# Reading a nanobody interface on RsfS, swap by swap

The starting design is a nanobody modelled against RsfS, a bacterial ribosomal silencing factor.

Target sequence: MKTLDIVETIYFGLLERKAEDITILDVSKVSSVADYFVLAHTNSERGVRALADSILKELKDELSIRIRVEGLSDGDWIVLDLGDILIHIFHRKTRAYFQLESLWEDASIIHIGE

Starting nanobody: QVQLVESGGGLVQAGGSLRLSCAASGFTGPILVAHWYRQAPGKEREWVAAISRRNGRTHYADSVKGRFTISRDNAKNTVYLQMNSLKPEDTAVYYCNVIELRRSGPTENYWGQGTQVTVSS

A model of the two together, with the target as the first chain:
Amino acid sequence: MKTLDIVETIYFGLLERKAEDITILDVSKVSSVADYFVLAHTNSERGVRALADSILKELKDELSIRIRVEGLSDGDWIVLDLGDILIHIFHRKTRAYFQLESLWEDASIIHIGE
Amino acid sequence: QVQLVESGGGLVQAGGSLRLSCAASGFTGPILVAHWYRQAPGKEREWVAAISRRNGRTHYADSVKGRFTISRDNAKNTVYLQMNSLKPEDTAVYYCNVIELRRSGPTENYWGQGTQVTVSS
Repeated sequence: MKTLDIVETIYFGLLERKAEDITILDVSKVSSVADYFVLAHTNSERGVRALADSILKELKDELSIRIRVEGLSDGDWIVLDLGDILIHIFHRKTRAYFQLESLWEDASIIHIGE
Repeated sequence: QVQLVESGGGLVQAGGSLRLSCAASGFTGPILVAHWYRQAPGKEREWVAAISRRNGRTHYADSVKGRFTISRDNAKNTVYLQMNSLKPEDTAVYYCNVIELRRSGPTENYWGQGTQVTVSS
């Protein structure tokens, strides 16, 4: 399965679980670590853990790929590491604080009305 | 400039069918996913269906599975929603939404103005 097909599977999984502000970043030109970041948030620490657990289960069941999980105990920011794809699931407040997508801004979305 | 124009809405009796169209223009990058959303009076906007522009894979909300079919015509840059077996509960403004894949950066979202679908009992 091609990397972008996996990205779309993740996107639709998050969409179906009502994750908020789902964003895909193509970071292949600016990162040697991954090709894509997929970002989303929810409104509670329990919600973050539940979303991460649900997506992890779906991906393991469908893709039979190795997935590393970081940050699960805190529920503020969980990373699912698929190698070429990093899935970042945030609590809404933590996402606003770090503004991870803004670090790639010079190759990304133009900010309007900051 | 990006434009999404929905059409095909109208009044239909329960059990009837309608076909919605969303014509897209003005994109300079690849469109990754197209969606239909709907919003009934007094309710939050809800996702209805999605299609990958790359491979044509389709996804549906449970409430419409088996009744609605999303499809595409990439040559016309148009996405369709075939709505069969319509119910009064399907009454809503239907919105087209696309996400554009950006090189090195977050995806962009675009919305149409919406088209009204009214299903009478």

Numbering runs sequentially along each chain, without an antibody scheme. The nanobody's CDR1, CDR2 and framework residue Trp47 lie along a target helix bearing Leu4, Asp5, Glu8, Tyr11, Phe12, Leu15 and Glu16. Its CDR3 touches that helix too, and runs beside the target strand containing Ile24, Leu25 and Asp26.

All structures and binding effects here come from computation rather than experiment. A script picks the swaps, and each design is built from the running best and compared with it.

## 1. R54L+R103K

The binder's Arg54, in CDR2, rests against target Leu4 and forms salt bridges with Asp5 and Glu8. Its Arg103, in CDR3, grazes target Asp26 and Lys29. Is predicted binding diminished in the R54L+R103K variant?

Yes, it is diminished, and no reliable bound arrangement emerges. Leucine cannot pair with the acidic residues, a plausible cause, though the two swaps are not separated.

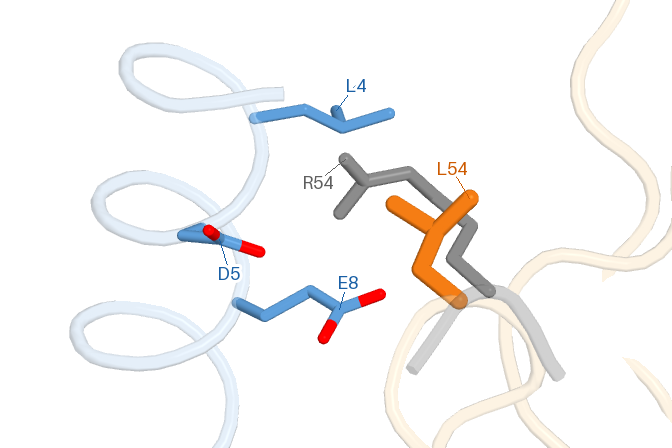
R54L beside target Leu4, Asp5 and Glu8, with the old side chain gray, the new one orange and target residues blue. Throughout, dashed lines are the polar contacts of just the one model drawn; the text follows the consensus of the predictions, so the two can differ.

## 2. H59F+G105Q

The binder's His59, in CDR2, lies against target Phe12, while Gly105, in CDR3, makes a backbone-to-backbone hydrogen bond with target Asp26. Would H59F+G105Q be considered affinity-maturing?

No, it erodes predicted affinity and leaves the binder's placement uncertain. Phenylalanine lacks histidine's polar atoms, and glutamine restricts a backbone that glycine leaves flexible. Either could be responsible.

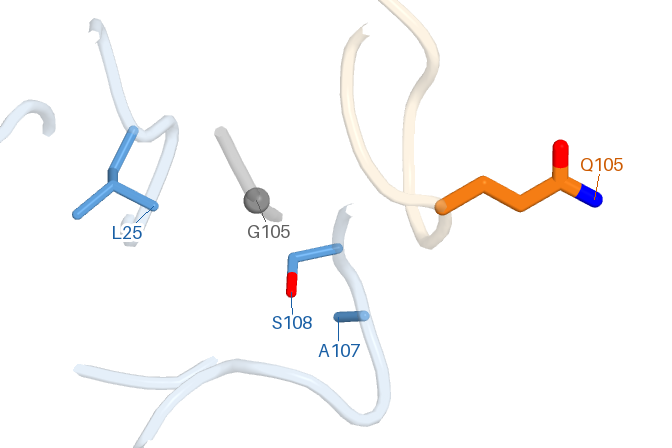
G105Q, laid onto the earlier design's pose, near target Leu25, Ala107 and Ser108.

## 3. R53W

The binder's Arg53 sits in CDR2 with no lasting target contact. Is binding better after R53W, or not?

It is predicted to be far worse, with no convincing docked position. The contacts do not explain this. The starting design is still the running best.

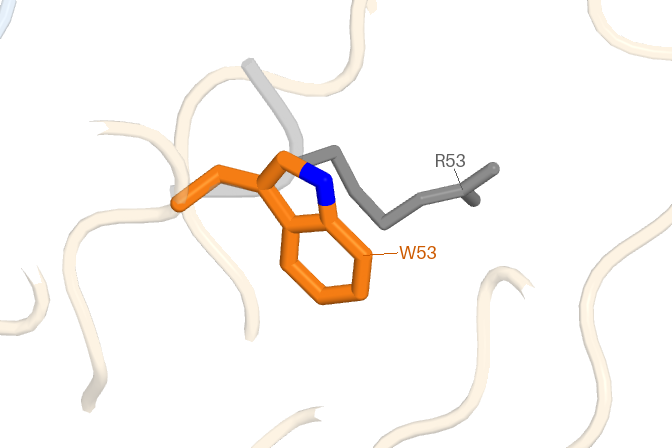
R53W, with no target residue close enough to draw.

## 4. S104G

The binder's Ser104, in CDR3, brushes target Asp26, Lys29, Trp104 and Ser108. Imagine a binder that differs from the running best only by S104G. How would its affinity compare?

Its predicted affinity is higher, and S104G is carried forward. The glycine only skims target Asp26 and Trp104, so added contact is an unlikely explanation. Its flexibility may help the loop settle beside the target strand.

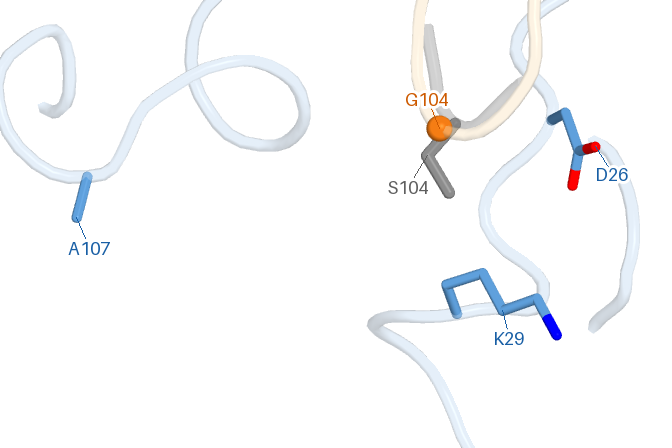
S104G near target Asp26, Lys29 and Ala107.

## 5. G104F

The binder's Gly104 has just those light contacts with target Asp26 and Trp104. Does G104F weaken or strengthen binding?

It weakens predicted binding. Phe104 leans on target Lys29 and makes a backbone hydrogen bond to Asp26. The binder's Pro106 also reaches target Trp104, and its Arg103 no longer sits near the like-charged Lys29. These apparent gains do not pay off. Since glycine beats both serine and phenylalanine, backbone freedom may matter more here.

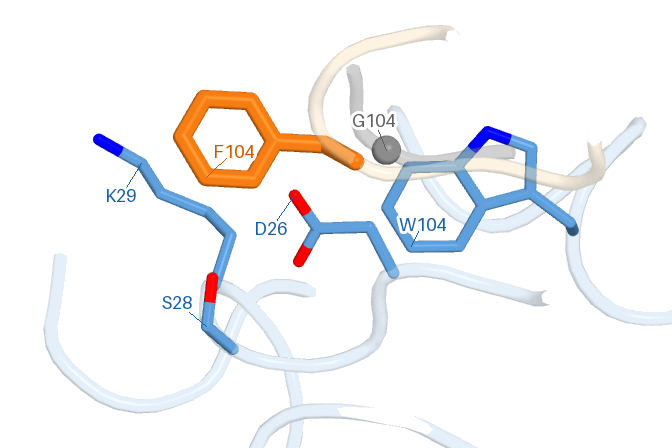
G104F among target Asp26, Ser28, Lys29 and Trp104.

## 6. L101M

The binder's Leu101, in CDR3, makes a hydrophobic contact with target Leu4. Should L101M be avoided?

The prediction says yes, as binding drops. Methionine lies against target Ile24 and Tyr36 instead. Meanwhile the binder's Ile99 loses target Tyr11, and Gly105 loses its backbone bond to Asp26. Leucine's branched shape may support the loop in a way that methionine does not.

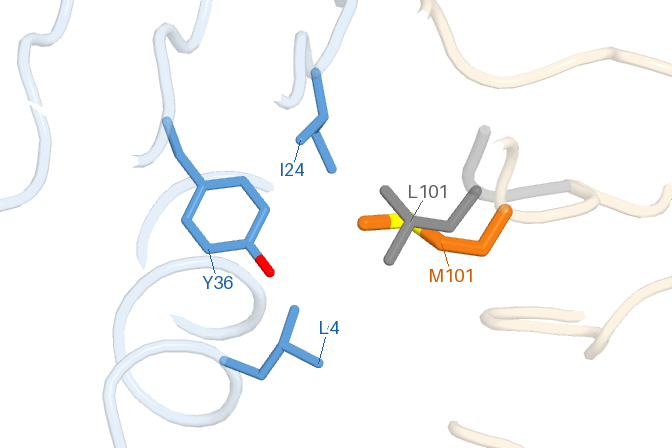
L101M with target Leu4, Ile24 and Tyr36.

## 7. I99V+T107V

In CDR3, the binder's Ile99 rests on target Tyr11. Its Thr107 lies against target Ile24 and hydrogen-bonds to that residue's backbone through both backbone and side chain. Is binding diminished in the I99V+T107V variant?

Yes, predicted binding is greatly diminished, and the complex cannot be placed reliably. Valine shortens position 99 and removes the hydroxyl at 107. Losing that hydrogen bond is a reasonable suspect, but the swaps come together.

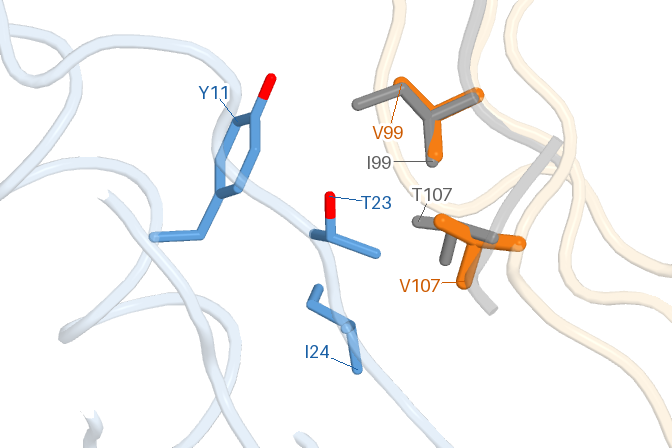
T107V and I99V, laid onto the earlier design's pose, with target Tyr11, Thr23 and Ile24.

## 8. H59Y

In the running best, the binder's His59 touches target Phe12 and Glu16 and hydrogen-bonds to Glu16. Would H59Y count as affinity-maturing?

No, predicted affinity falls. Tyrosine keeps Phe12 but loses both interactions with Glu16. The larger ring probably fits this stretch of helix less well.

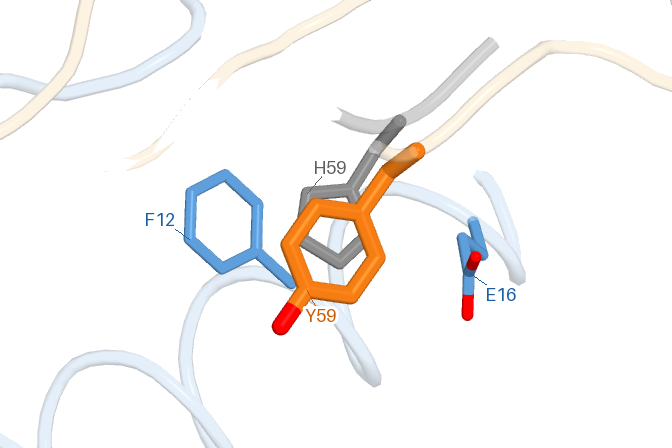
H59Y beside target Phe12 and Glu16.

## 9. I51F+T107I

The binder's Ile51, in CDR2, hardly reaches target Phe12, while its Thr107 is hydrogen-bonded to the backbone of target Ile24. Is binding better after I51F+T107I, or not?

It is predicted to be much worse, with no dependable binding geometry. Both designs lacking the Thr107 hydroxyl fare very poorly, which suggests that it matters. Each carries a second swap, however, and here the bulky Phe51 could disturb CDR2.

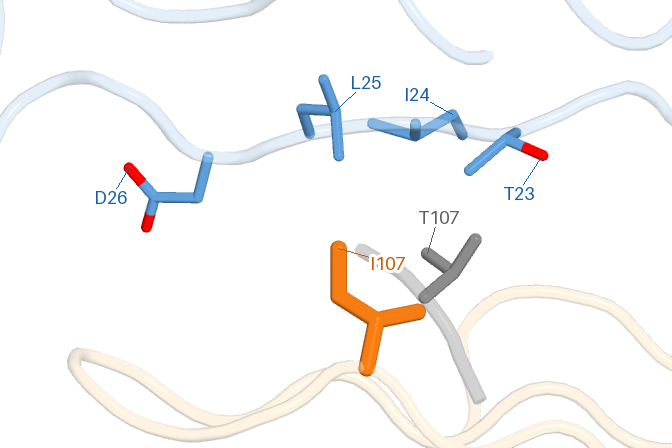
T107I, laid onto the earlier design's pose, along target Thr23, Ile24, Leu25 and Asp26.

## 10. V33F+H59L

The binder's Val33, in CDR1, sits against target Tyr11 and Phe12. Its His59 touches target Phe12 and hydrogen-bonds to Glu16. How would the affinity of a version with V33F+H59L compare with the running best?

It is predicted to be higher, so both swaps are kept. Phe33 covers target Glu8 as well as Tyr11 and Phe12, and Leu59 spans Phe12, Leu15 and Glu16. The binder's Arg57 gains contact with Phe12, while Leu32 leaves Glu8 and Trp47 leaves Glu16. Broader nonpolar coverage of the helix likely outweighs the lost hydrogen bond, though neither swap can take the credit alone.

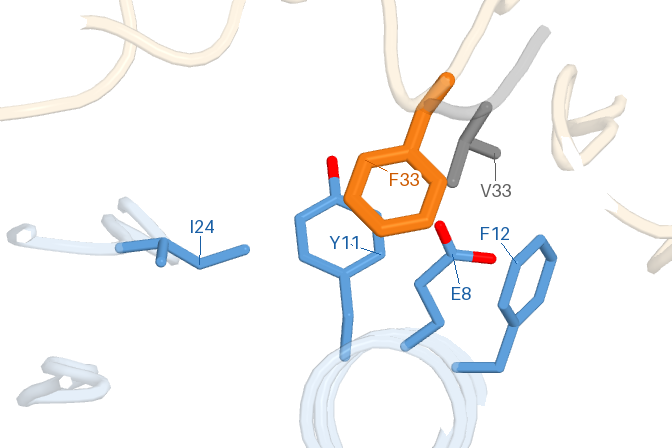
V33F against target Glu8, Tyr11, Phe12 and Ile24.

## 11. R54I

The binder's Arg54 now rests against target Leu4 and Glu8 and retains its salt bridges with Asp5 and Glu8. Does R54I weaken or strengthen binding?

It weakens modelled binding. Isoleucine keeps only Leu4. The binder's Ser52 gains packing against Glu8 and Asn55 hydrogen-bonds to it, but these apparently cannot replace the salt bridges. This single swap supports the suspicion raised by design 1.

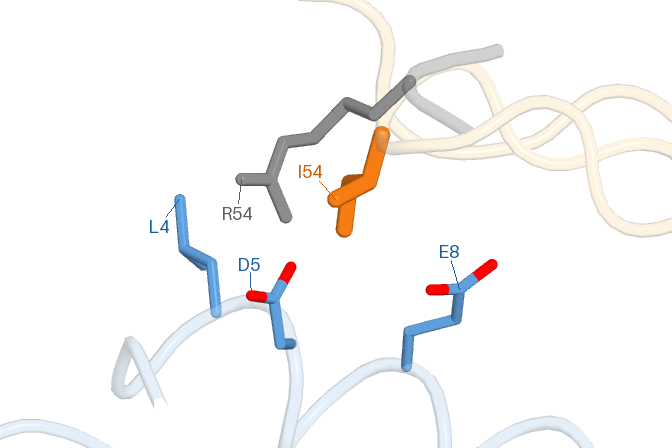
R54I with target Leu4, Asp5 and Glu8.

## 12. R53W

The binder's Arg53 still has no stable target contact, and the running best now carries V33F+H59L+S104G. Should R53W be avoided here?

No, it boosts predicted binding and joins the running best. Trp53 makes no stable contact either, so the contacts leave the gain unexplained. The same swap is far worse in design 3, which shows that a result on one background need not transfer to another.

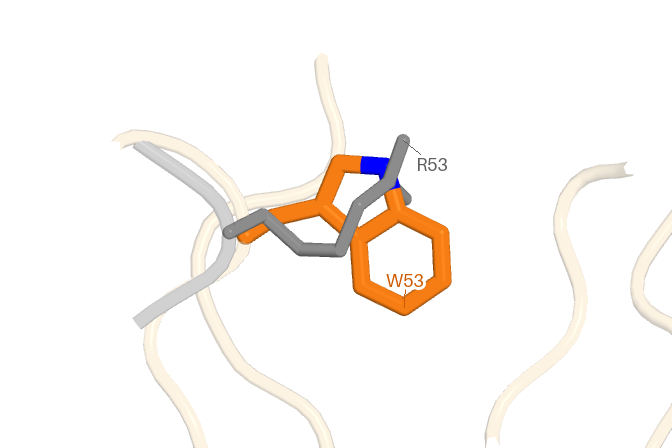
R53W in this design, with no target residue near enough to show.

## 13. F33Y

The binder's Phe33 now nestles among target Glu8, Tyr11, Phe12 and Ile24. Is binding diminished in the F33Y variant?

Yes, in the prediction it is. Tyrosine touches the same residues and gains no hydrogen bond. Its hydroxyl may pay the cost of shedding water in a largely nonpolar site without finding a partner.

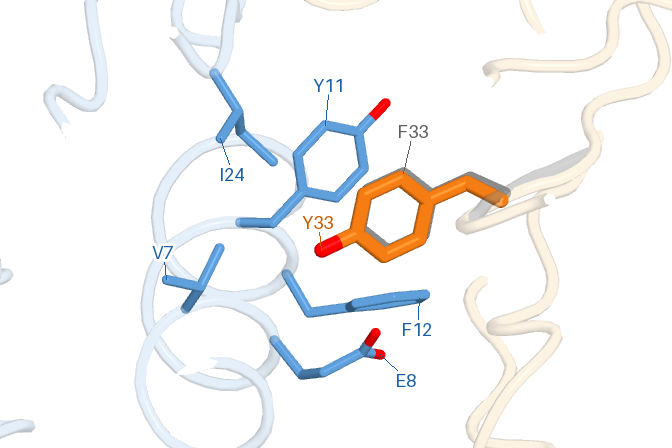
F33Y amid target Val7, Glu8, Tyr11, Phe12 and Ile24.

## 14. L101A

By now the binder's Leu101 only grazes target Leu4, Ile24 and Tyr36. Would L101A mature affinity?

No, it sharply erodes predicted affinity. Alanine has no persistent target contact, although the binder's Ala50 picks up Phe12. Together with L101M, this suggests that leucine fills space or shapes CDR3 in a way its light contacts understate.

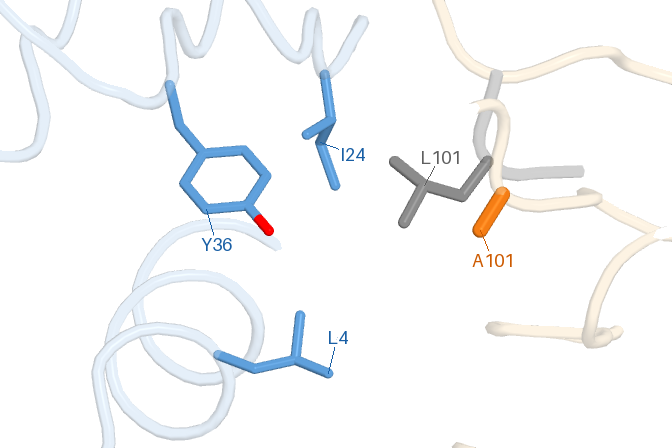
L101A near target Leu4, Ile24 and Tyr36.

## 15. P106S

The binder's Pro106, in CDR3, lies against target Leu25 and Glu105. Is binding better after P106S, or not?

It is predicted to be worse. Serine still touches Glu105 and adds a hydrogen bond to it, but loses Leu25. Proline's nonpolar ring and rigid backbone seem to be worth more than the new bond.

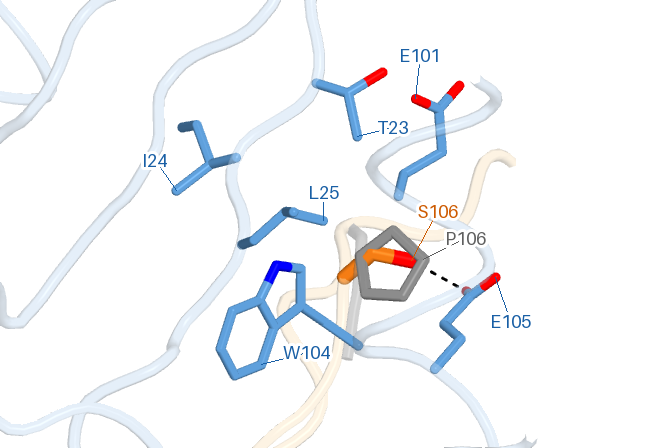
P106S with target Thr23, Ile24, Leu25, Glu101, Trp104 and Glu105.

## 16. S52I

The binder's Ser52, in CDR2, hydrogen-bonds to target Glu8 and touches Phe12. Picture the running best with S52I as its only change. How would its affinity compare?

Its computed affinity is lower. Isoleucine contacts both residues but cannot make the hydrogen bond. The binder's Ala50 gains target Phe12, while His35 loses Leu15. A small polar group probably suits the charged Glu8 better than added hydrophobic bulk.

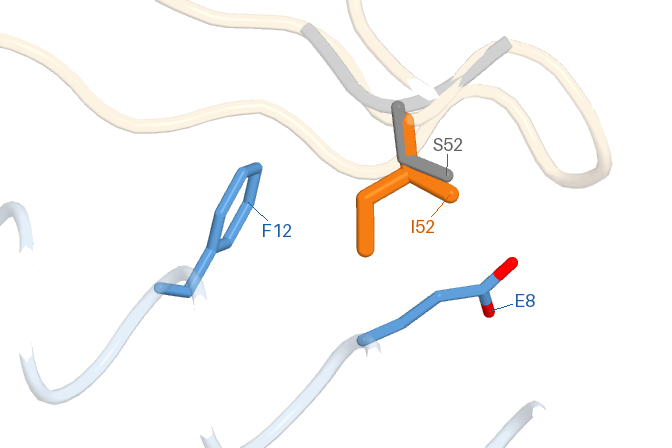
S52I beside target Glu8 and Phe12.

## 17. R54K+L59H

The binder's Arg54 bridges target Asp5 and Glu8 and touches Leu4, while its Leu59 covers target Phe12, Leu15 and Glu16. Does R54K+L59H weaken or strengthen binding?

It greatly weakens predicted binding. Lysine keeps the charge but holds no lasting contact. His59 retains Phe12 and hydrogen-bonds to Glu16, but gives up Leu15. Elsewhere, the binder's His35 loses Leu15 and Arg57 loses Phe12, while Trp47, Ala50 and Asn55 gain contacts with Glu16, Phe12 and Glu8, respectively. Arginine's reach and forked tip may matter beyond charge, but both swaps could contribute.

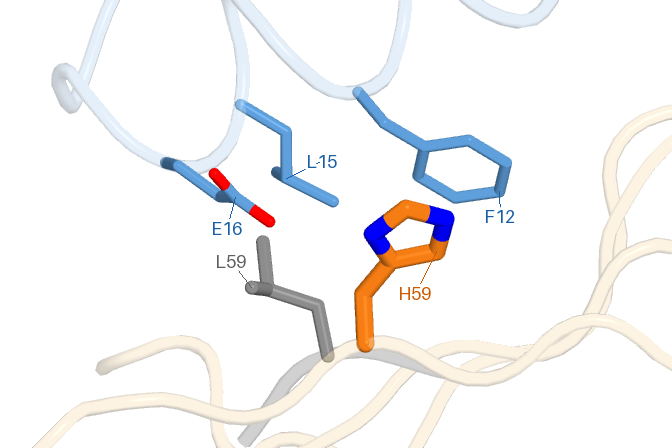
L59H with target Phe12, Leu15 and Glu16.

## The overall best design

Design 12 is the overall best, carrying V33F+R53W+H59L+S104G. It is predicted to bind far better than the start, and its interface is modelled with confidence.

Final nanobody: QVQLVESGGGLVQAGGSLRLSCAASGFTGPILFAHWYRQAPGKEREWVAAISWRNGRTLYADSVKGRFTISRDNAKNTVYLQMNSLKPEDTAVYYCNVIELRRGGPTENYWGQGTQVTVSS

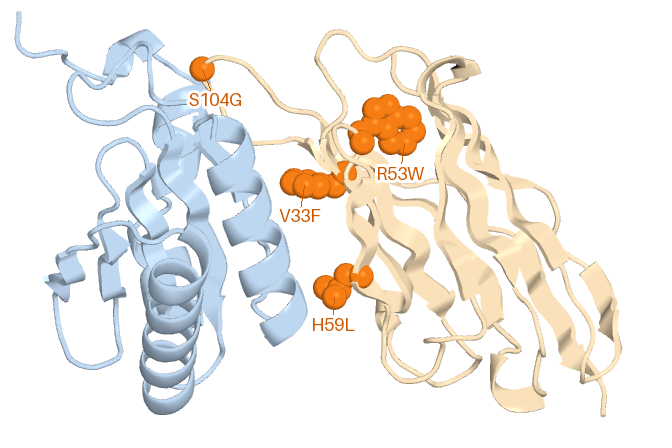
The whole final complex, with the target pale blue, the binder pale orange and side chains that differ from the start as orange spheres.

## What this target wants from a binder

The predictions favor nonpolar coverage of the target helix around Tyr11, Phe12 and Leu15. The binder's Phe33 and Leu59 supply it as a pair, alongside His35, Trp47, Arg57 and Ile99, with His35 also hydrogen-bonding to Tyr11. Tyrosine is disfavored at both 33 and 59.

At the target's acidic Asp5 and Glu8, the predictions favor arginine at binder position 54 and a small hydrogen-bonding serine at 52. Isoleucine does worse at either.

Along the target strand, they favor a CDR3 with branched Leu101, flexible Gly104 and rigid Pro106. The hydroxyl of Thr107 also appears worth keeping, although it is never tested alone. Trp53 helps only on the later background, for reasons the contacts do not reveal.

Above all, the predictions argue against giving up the salt bridges, shrinking Leu101 or assuming that an extra contact makes a better design.